# Nanobody substitutions against maize PYRD

Target, the chloroplastic riboflavin biosynthesis protein PYRD from Zea mays: PRLAAGALSGRCQAQAAGDLDDAHYMRRCVELARKAAGHTSPNPMVGCVIVRDGRVVGEGFHPKAGQPHAEVFALRDAGNLAENATAYVSLEPCNHYGRTPPCTEALINAKVKEVVVGMTDPNPIVASKGIEKLQGAGISVRVGVEEALCRKLNEAYIHRMLTGKAFATLRATLSMNGIITNQIGKGADQSGGYYSQLMKEYDGVIISSDLAKMSALPLSREAGTNQPLCIIIAQGESSRLHIPSLSQEHASRAIVLADSPVTVEPAGVEVAVFRQIDLESILQLLAQRGLCSVLVDFREAGESFASLLNDFQEDKLVQKVVVEVLPFWLASDGLSNLAFGGSQSFPLKNLELRDVNGSVLLEGYV

Starting binder, a 123-residue nanobody: EVQLVESGGGLVQPGRSLTLSCAASGFTFSEYSMNWYRQAPGKQRELVAAINKGSALYADSVKGRFTISRDNAKNSIYLQMNSLRPEDTALYYCAIQGYEIDSTSKYKWLDYWGQGTQVTVSS

Computed backbone of the complex, before any changes:
Amino acid sequence: PRLAAGALSGRCQAQAAGDLDDAHYMRRCVELARKAAGHTSPNPMVGCVIVRDGRVVGEGFHPKAGQPHAEVFALRDAGNLAENATAYVSLEPCNHYGRTPPCTEALINAKVKEVVVGMTDPNPIVASKGIEKLQGAGISVRVGVEEALCRKLNEAYIHRMLTGKAFATLRATLSMNGIITNQIGKGADQSGGYYSQLMKEYDGVIISSDLAKMSALPLSREAGTNQPLCIIIAQGESSRLHIPSLSQEHASRAIVLADSPVTVEPAGVEVAVFRQIDLESILQLLAQRGLCSVLVDFREAGESFASLLNDFQEDKLVQKVVVEVLPFWLASDGLSNLAFGGSQSFPLKNLELRDVNGSVLLEGYV
Amino acid sequence: EVQLVESGGGLVQPGRSLTLSCAASGFTFSEYSMNWYRQAPGKQRELVAAINKGSALYADSVKGRFTISRDNAKNSIYLQMNSLRPEDTALYYCAIQGYEIDSTSKYKWLDYWGQGTQVTVSS
């Protein structure tokens, strides 16, 4: 649209140079925070960059739950150079005592001049309390720099906190002619592939019992990764379920959710039995267990597994969709599609695409 | 126990150079910023230069004339002072200031100082 482009050009040119520097440093905070991807849940990912006289003098990120927050690591790195510096942080500094003093006090004691915050705390009970503490100590605070990027960084954390349910992404694979397939693209599950990276980023992965019986359980091949919890849905299953890729030693990597009693091999795999398995109950259970994010991996899915996704948009059960389109035209004796009963038509938001080793990866928000 | 020992001070003519050294012991040197401060008679102590893992900062009054550096293998920092002026006359201190994170993920503020080395710039 030619009119929108002309109107936006003039307004973009009016932005001050200082705002551009702020965005640069906040984006660095996000880069740092992502180094802990897959390691901080149920805590958010947070990064901090300390700048003095136009130079970065300290950097830090929150590496995992139970360790200090990003601000403390950045302040350790900066040392005395933090005095009269500007601290950029992707999430509002905490202002409550736990086992250690709050990050607001660490920043105040370091005598920073200014704090720039990407987003306020999403919990409305504590929102702005960290900012108010800093302002009360005479520190200048600016909020909202790269806010959208900072919120996207922690979208699963925010979703779980506000709804009490895990953030869910539906992943599926289609042929070029729209036929659902059980394959994933070449190299996608190897180190550096998109599937391997998804397994690093998600706290859990929901799969069918058929997939668990036929294939290795999903895992990340990224170095140093905490593996996702595998949630195996056993509907209409016989009294026994054998998971050949899982050793008894690693039984804690999986949980089986079943609609009738089932004996699982190897021994030690947790089994939970429900009268009826539905996605909302699963997402609440997983959130109660501390998972912020789950991937629904739609492979080897029969009708009962597919039924979990009925009304997923109307019931707000899935927030994101990831579809890999393979460079194949599959022979078909009829049309198939990724359709679930009861769903209305709706557009996806913020659609993005990228080339992944000869396949196309599409993602969008519900 | 953390110890900081300065050396290299002395009497020098204006326009000449000196190198100050500070040897540190009793902690993991490479993780912390190190500082040079100075205090002239009757004046407050002021920051001269600071160095961390990858950055150095200087007071405006010494920028371009003084250079701070570190040698992690020797647990030492240095202050190269060129083009010395009478107003650079002061007691120069080495200091460590910043947060330490212990093995239990607790943190505390460090505030350690050396005893100082005298630099006198006069004819």

The site includes a helical stretch of the target from Val72 to Leu81, strand residues around Arg55, loop residues Pro68, Thr100 and Pro101, and a helix bearing Ala106. Numbering is sequential along each chain and follows no antibody scheme.

All structures are computed, as is each verdict on whether binding rises, falls or holds; nothing is measured. Each design is compared with the parent sequence, the best one up to that point.

## Y107V

In this design, Y107V is predicted to leave the binder about as sticky toward the target as before. In CDR3, Tyr107 rests against target Val72, Thr100 and Pro101 and hydrogen-bonds to the Pro101 backbone. Valine loses Pro101 but keeps the other two and reaches target Pro68. Nonpolar contact, along with shifts elsewhere, may offset the lost bond. The parent sequence keeps tyrosine.

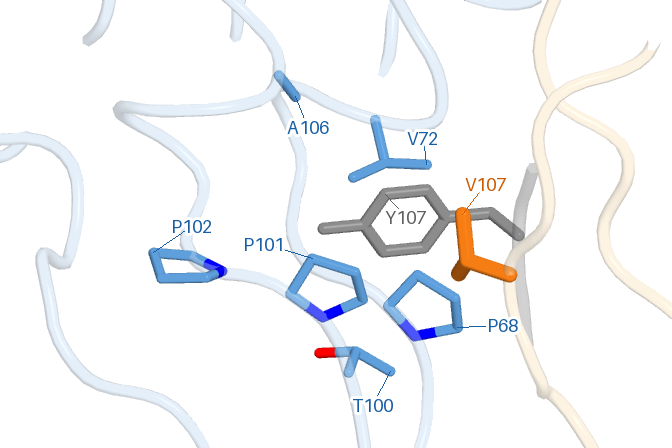
Y107V near target Pro68, Val72, Thr100 and Pro101, with the old side chain gray, the new one orange and target residues blue. The close-ups each come from a single predicted structure, whose polar contacts are dashed; some don't hold up in repeat predictions, and the text doesn't count them.

## Y99W

Against the target, the Y99W variant is expected to perform worse than the parent sequence. Binder Tyr99 lies against target Leu75, Arg76 and Ala106 and hydrogen-bonds to the Ala106 backbone. With tryptophan, the binder cannot be placed reliably. The larger ring and missing hydroxyl are plausible causes, and Tyr99 stays.

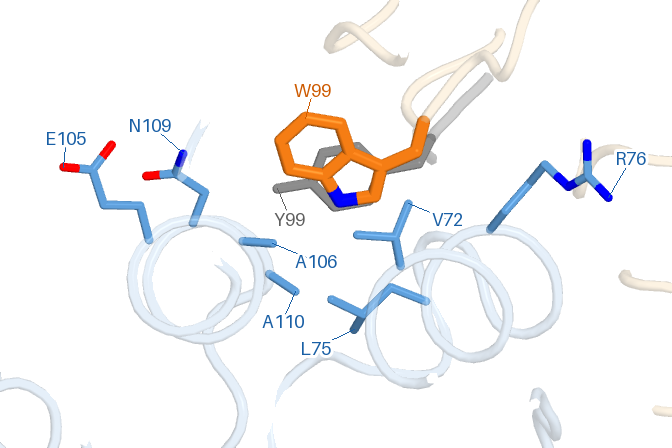
Y99W among target residues including Leu75, Arg76 and Ala106.

## Q97K

The Q97K variant is a keeper, predicted to bind the target better. In CDR3, Gln97 contacts target Asn80, and their backbones share a hydrogen bond. Lysine still lies against Asn80 but shows no new interaction, so the contacts do not explain the gain. Q97K enters the parent sequence.

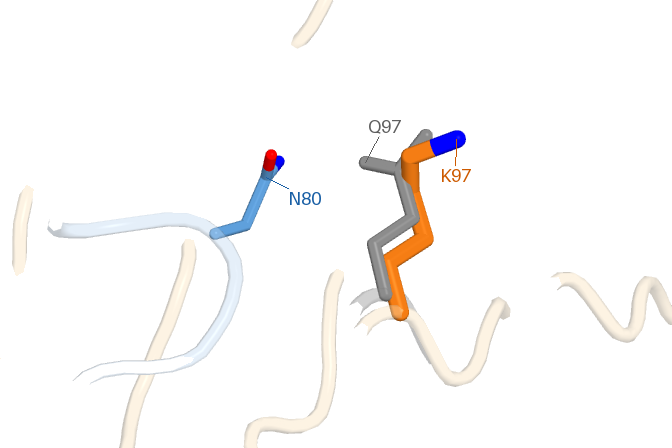
Q97K beside target Asn80.

## N35H

The N35H variant's predicted affinity for the target falls sharply. In the parent sequence, Asn35 of CDR1 touches target Asn80 and hydrogen-bonds to it. The histidine design yields no trustworthy complex, possibly because a ring is too bulky for this spot. It is set aside.

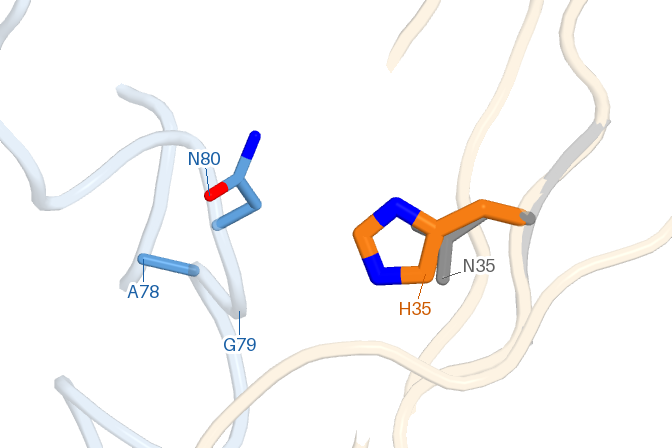
N35H near target Ala78, Gly79 and Asn80, with the old binder laid onto the new pose.

## N35G

In the model, N35G renders the binder far stickier toward the target. Glycine gives up the asparagine's hydrogen bond and only grazes target Asn80. In exchange, binder Ser33 gains close contact and a hydrogen bond with Asn80, and the backbone of binder Met34 bonds to it too. Removing the side chain probably lets Asn80 settle against CDR1, a fit worth more than the original bond. N35G joins Q97K in the parent sequence.

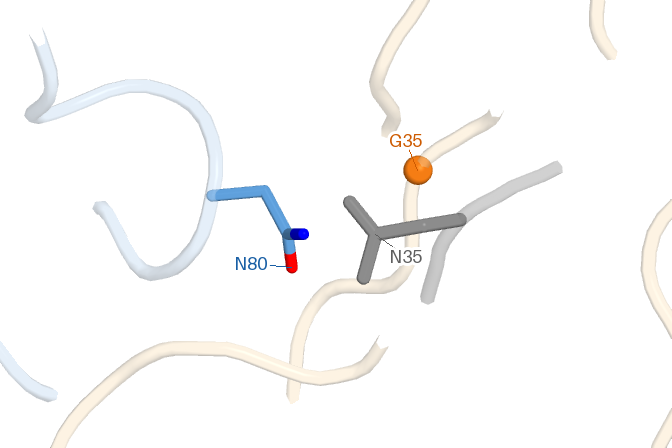
N35G beside target Asn80.

## A56Y and W109G

The variant carrying A56Y and W109G is computed to perform on par with the parent sequence. Position 56 in CDR2 bonds to target Arg55 through its backbone, with tyrosine as with alanine. In CDR3, glycine loses the contact Trp109 makes with target Asn109 and Ala110. Elsewhere, binder Ser55 and Tyr107 gain hydrogen bonds to the target backbone, while binder Tyr99 and Ser105 lose contacts. These changes may cancel, and neither substitution is carried forward.

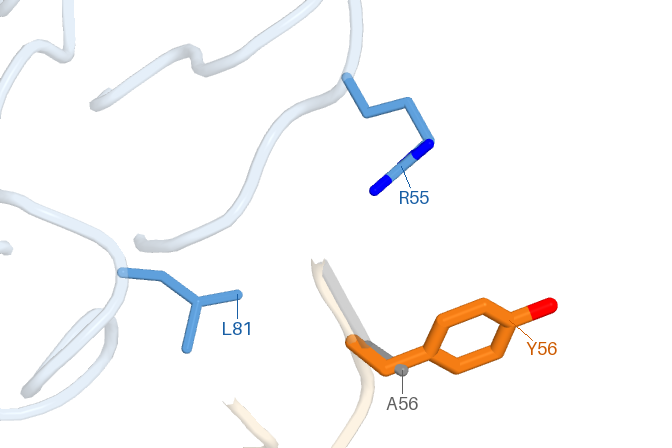
A56Y near target Arg55 and Leu81.

## N52Y and S55A

The variant with N52Y and S55A is one to drop, predicted to bind far worse. In CDR2, Asn52 hydrogen-bonds to the backbones of target Val57 and Asp77 and touches target Leu81, whereas tyrosine only leans on Asp77. Alanine loses the faint contacts of binder Ser55, and binder Ser33 loses contacts with target Gly79 and Asn80. Replacing a compact amide that bridges two target segments is the likelier cause, though neither substitution is tested alone.

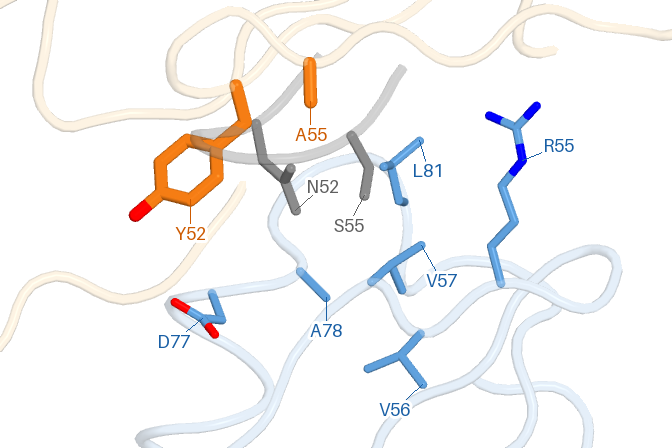
N52Y and S55A near target Val56, Val57, Asp77 and Leu81.

## A56V and L57K

With A56V and L57K, modelled affinity for the target decreases greatly. Binder Ala56 supplies the backbone bond to target Arg55, and binder Leu57 nestles against target Arg52 and Leu81. No dependable pose emerges for the variant. Lysine would put a positive charge near two target arginines in place of a nonpolar contact, but valine may also contribute. Both are discarded.

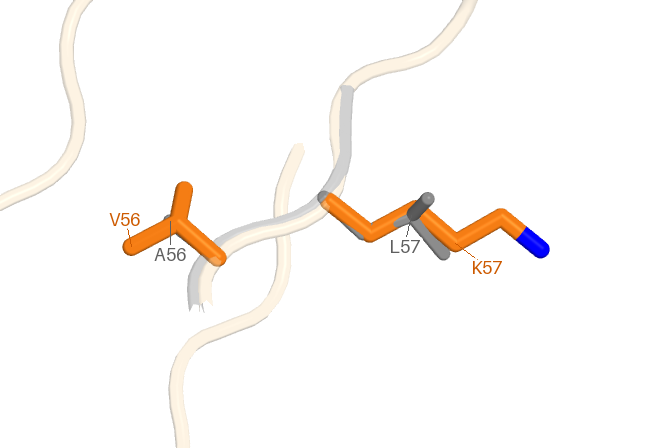
A56V and L57K, with the old binder laid onto the new pose and no target residue close enough to draw.

## A56T and S105G

Together, A56T and S105G are predicted to make the binder slightly stickier. Threonine preserves the backbone bond to target Arg55. In CDR3, Ser105 sits against target Gln67 and Pro68, while glycine merely brushes these and target Thr100. The contacts offer no clear reason for the small gain, and neither substitution can take sole credit. Both enter the parent sequence.

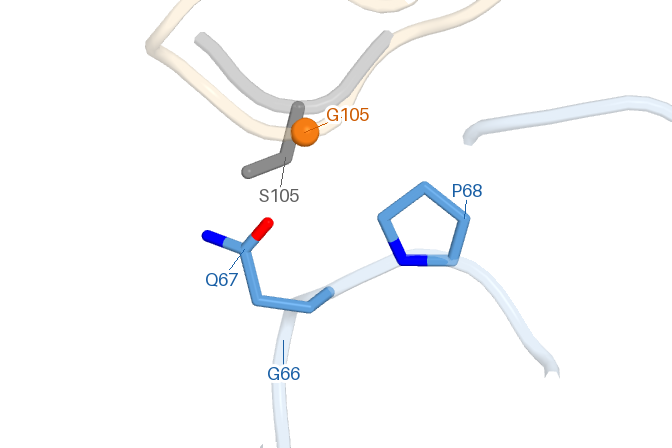
S105G near target Gly66, Gln67 and Pro68.

## G35H and W109Y

Against the target, the variant with G35H and W109Y is expected to perform far worse than the parent sequence. Binder Gly35 lies lightly against target Asn80, and binder Trp109 covers target Asn109 and Ala110. The variant's placement is too uncertain to read. Histidine is the main suspect, given the N35H result, although the tyrosine's share is unknown. Neither is kept.

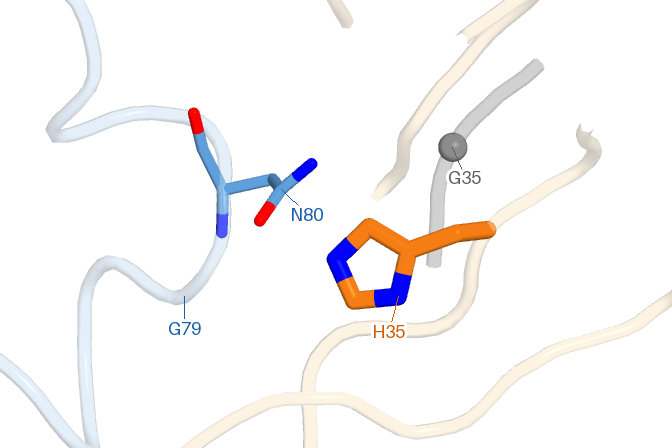
G35H beside target Gly79 and Asn80.

## A50I

The A50I variant is dropped, with far weaker predicted binding. In CDR2, the methyl group of Ala50 fits against target Asn80 and Leu81. Isoleucine gives no credible docked structure, which suggests that the space cannot take a larger, branched side chain.

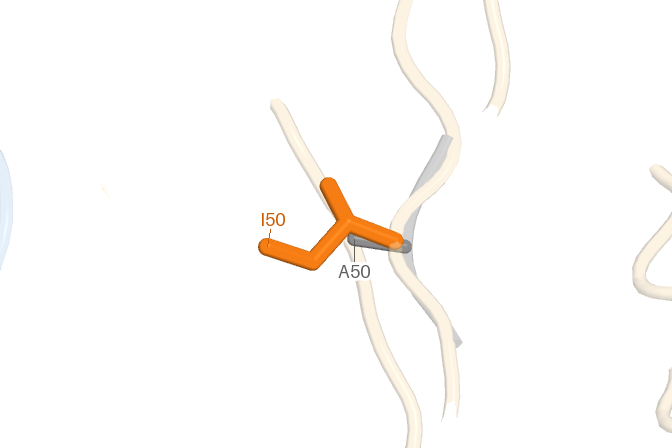
A50I, with the old binder laid onto the new pose and no target residue near enough to show.

## A95P

The A95P variant's computed affinity decreases steeply. At the base of CDR3, the backbone bonds to target Asn80 with either alanine or proline. However, binder Ser33 loses its bonds to Asn80 and its contact with target Gly79, bonding instead to the backbones of target Asp77 and Ala78. Proline's rigid ring may shift how CDR1 meets the target, and a new salt bridge from binder Glu31 to target Arg76 apparently cannot compensate. Ala95 stays.

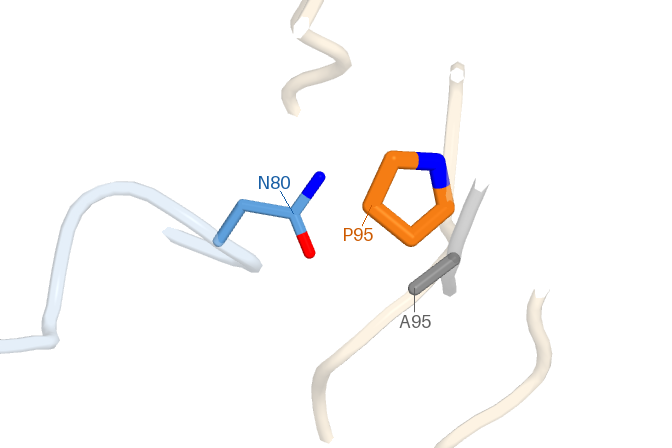
A95P beside target Asn80.

## A95Q and I101Y

In this design, A95Q and I101Y are predicted to render the binder far less sticky. Glutamine replaces the backbone bond to target Asn80 with a side-chain bond, while binder Ser33, Tyr37 and Ala50 each lose an interaction with that residue. In CDR3, Ile101 touches target Pro68, Val72, Phe73 and Arg76, but tyrosine retains only Pro68 and Phe73. Crowding at Asn80, a poorer nonpolar fit, or both may outweigh the contacts gained elsewhere. The parent sequence is unchanged.

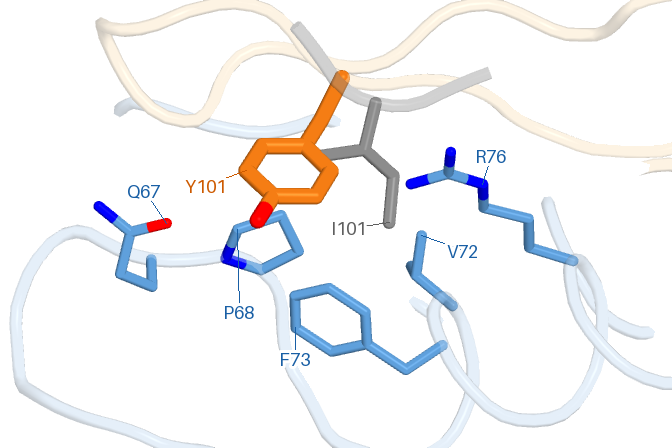
I101Y near target Pro68, Val72, Phe73 and Arg76.

## G35S

The G35S variant is modelled as performing far worse than the parent sequence. Serine adds a hydrogen bond to target Asn80, which glycine hardly contacts. Yet binder Met34 loses its backbone bond to Asn80, and binder Ser33 no longer fits snugly against target Gly79 and Asn80. Even a small side chain seems to obstruct the close approach, so glycine stays.

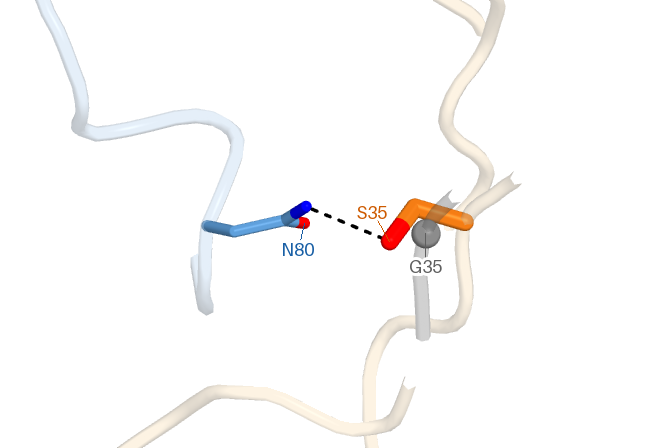
G35S beside target Asn80.

## N35G, A56T, Q97K and S105G combined

The best design overall carries these four substitutions. It is predicted to bind far better than the start, and its interface is modelled with confidence.

Final sequence: EVQLVESGGGLVQPGRSLTLSCAASGFTFSEYSMGWYRQAPGKQRELVAAINKGSTLYADSVKGRFTISRDNAKNSIYLQMNSLRPEDTALYYCAIKGYEIDSTGKYKWLDYWGQGTQVTVSS

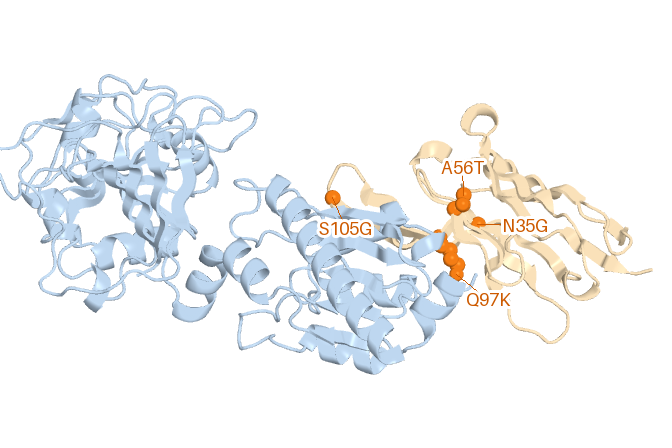
The whole final complex, with the target pale blue, the binder pale orange and the side chains that differ from the start as orange spheres.

## What this target wants

The predictions favor a binder that leaves room for target Asn80. That means glycine at binder position 35 and alanine at 50 and 95, with hydrogen bonds supplied by binder Ser33, Tyr37 and nearby backbone. Lysine is preferred to glutamine at binder position 97, despite lying near target Lys111 in the final model.

In CDR2, they favor a compact amide at 52 to bond the target backbone and a nonpolar leucine at 57, though both inferences rest on paired substitutions. In CDR3, tyrosine is preferred to tryptophan at 99, and isoleucine appears to suit 101. Binder positions 56, 105, 107 and 109 each tolerate at least one replacement, with Thr56 and Gly105 slightly favored as a pair.

The predictions argue against added bulk around target Asn80, proline at binder position 95 and, less certainly, positive charge at binder position 57. They also disfavor adding a direct hydrogen bond when it costs neighboring residues their fit.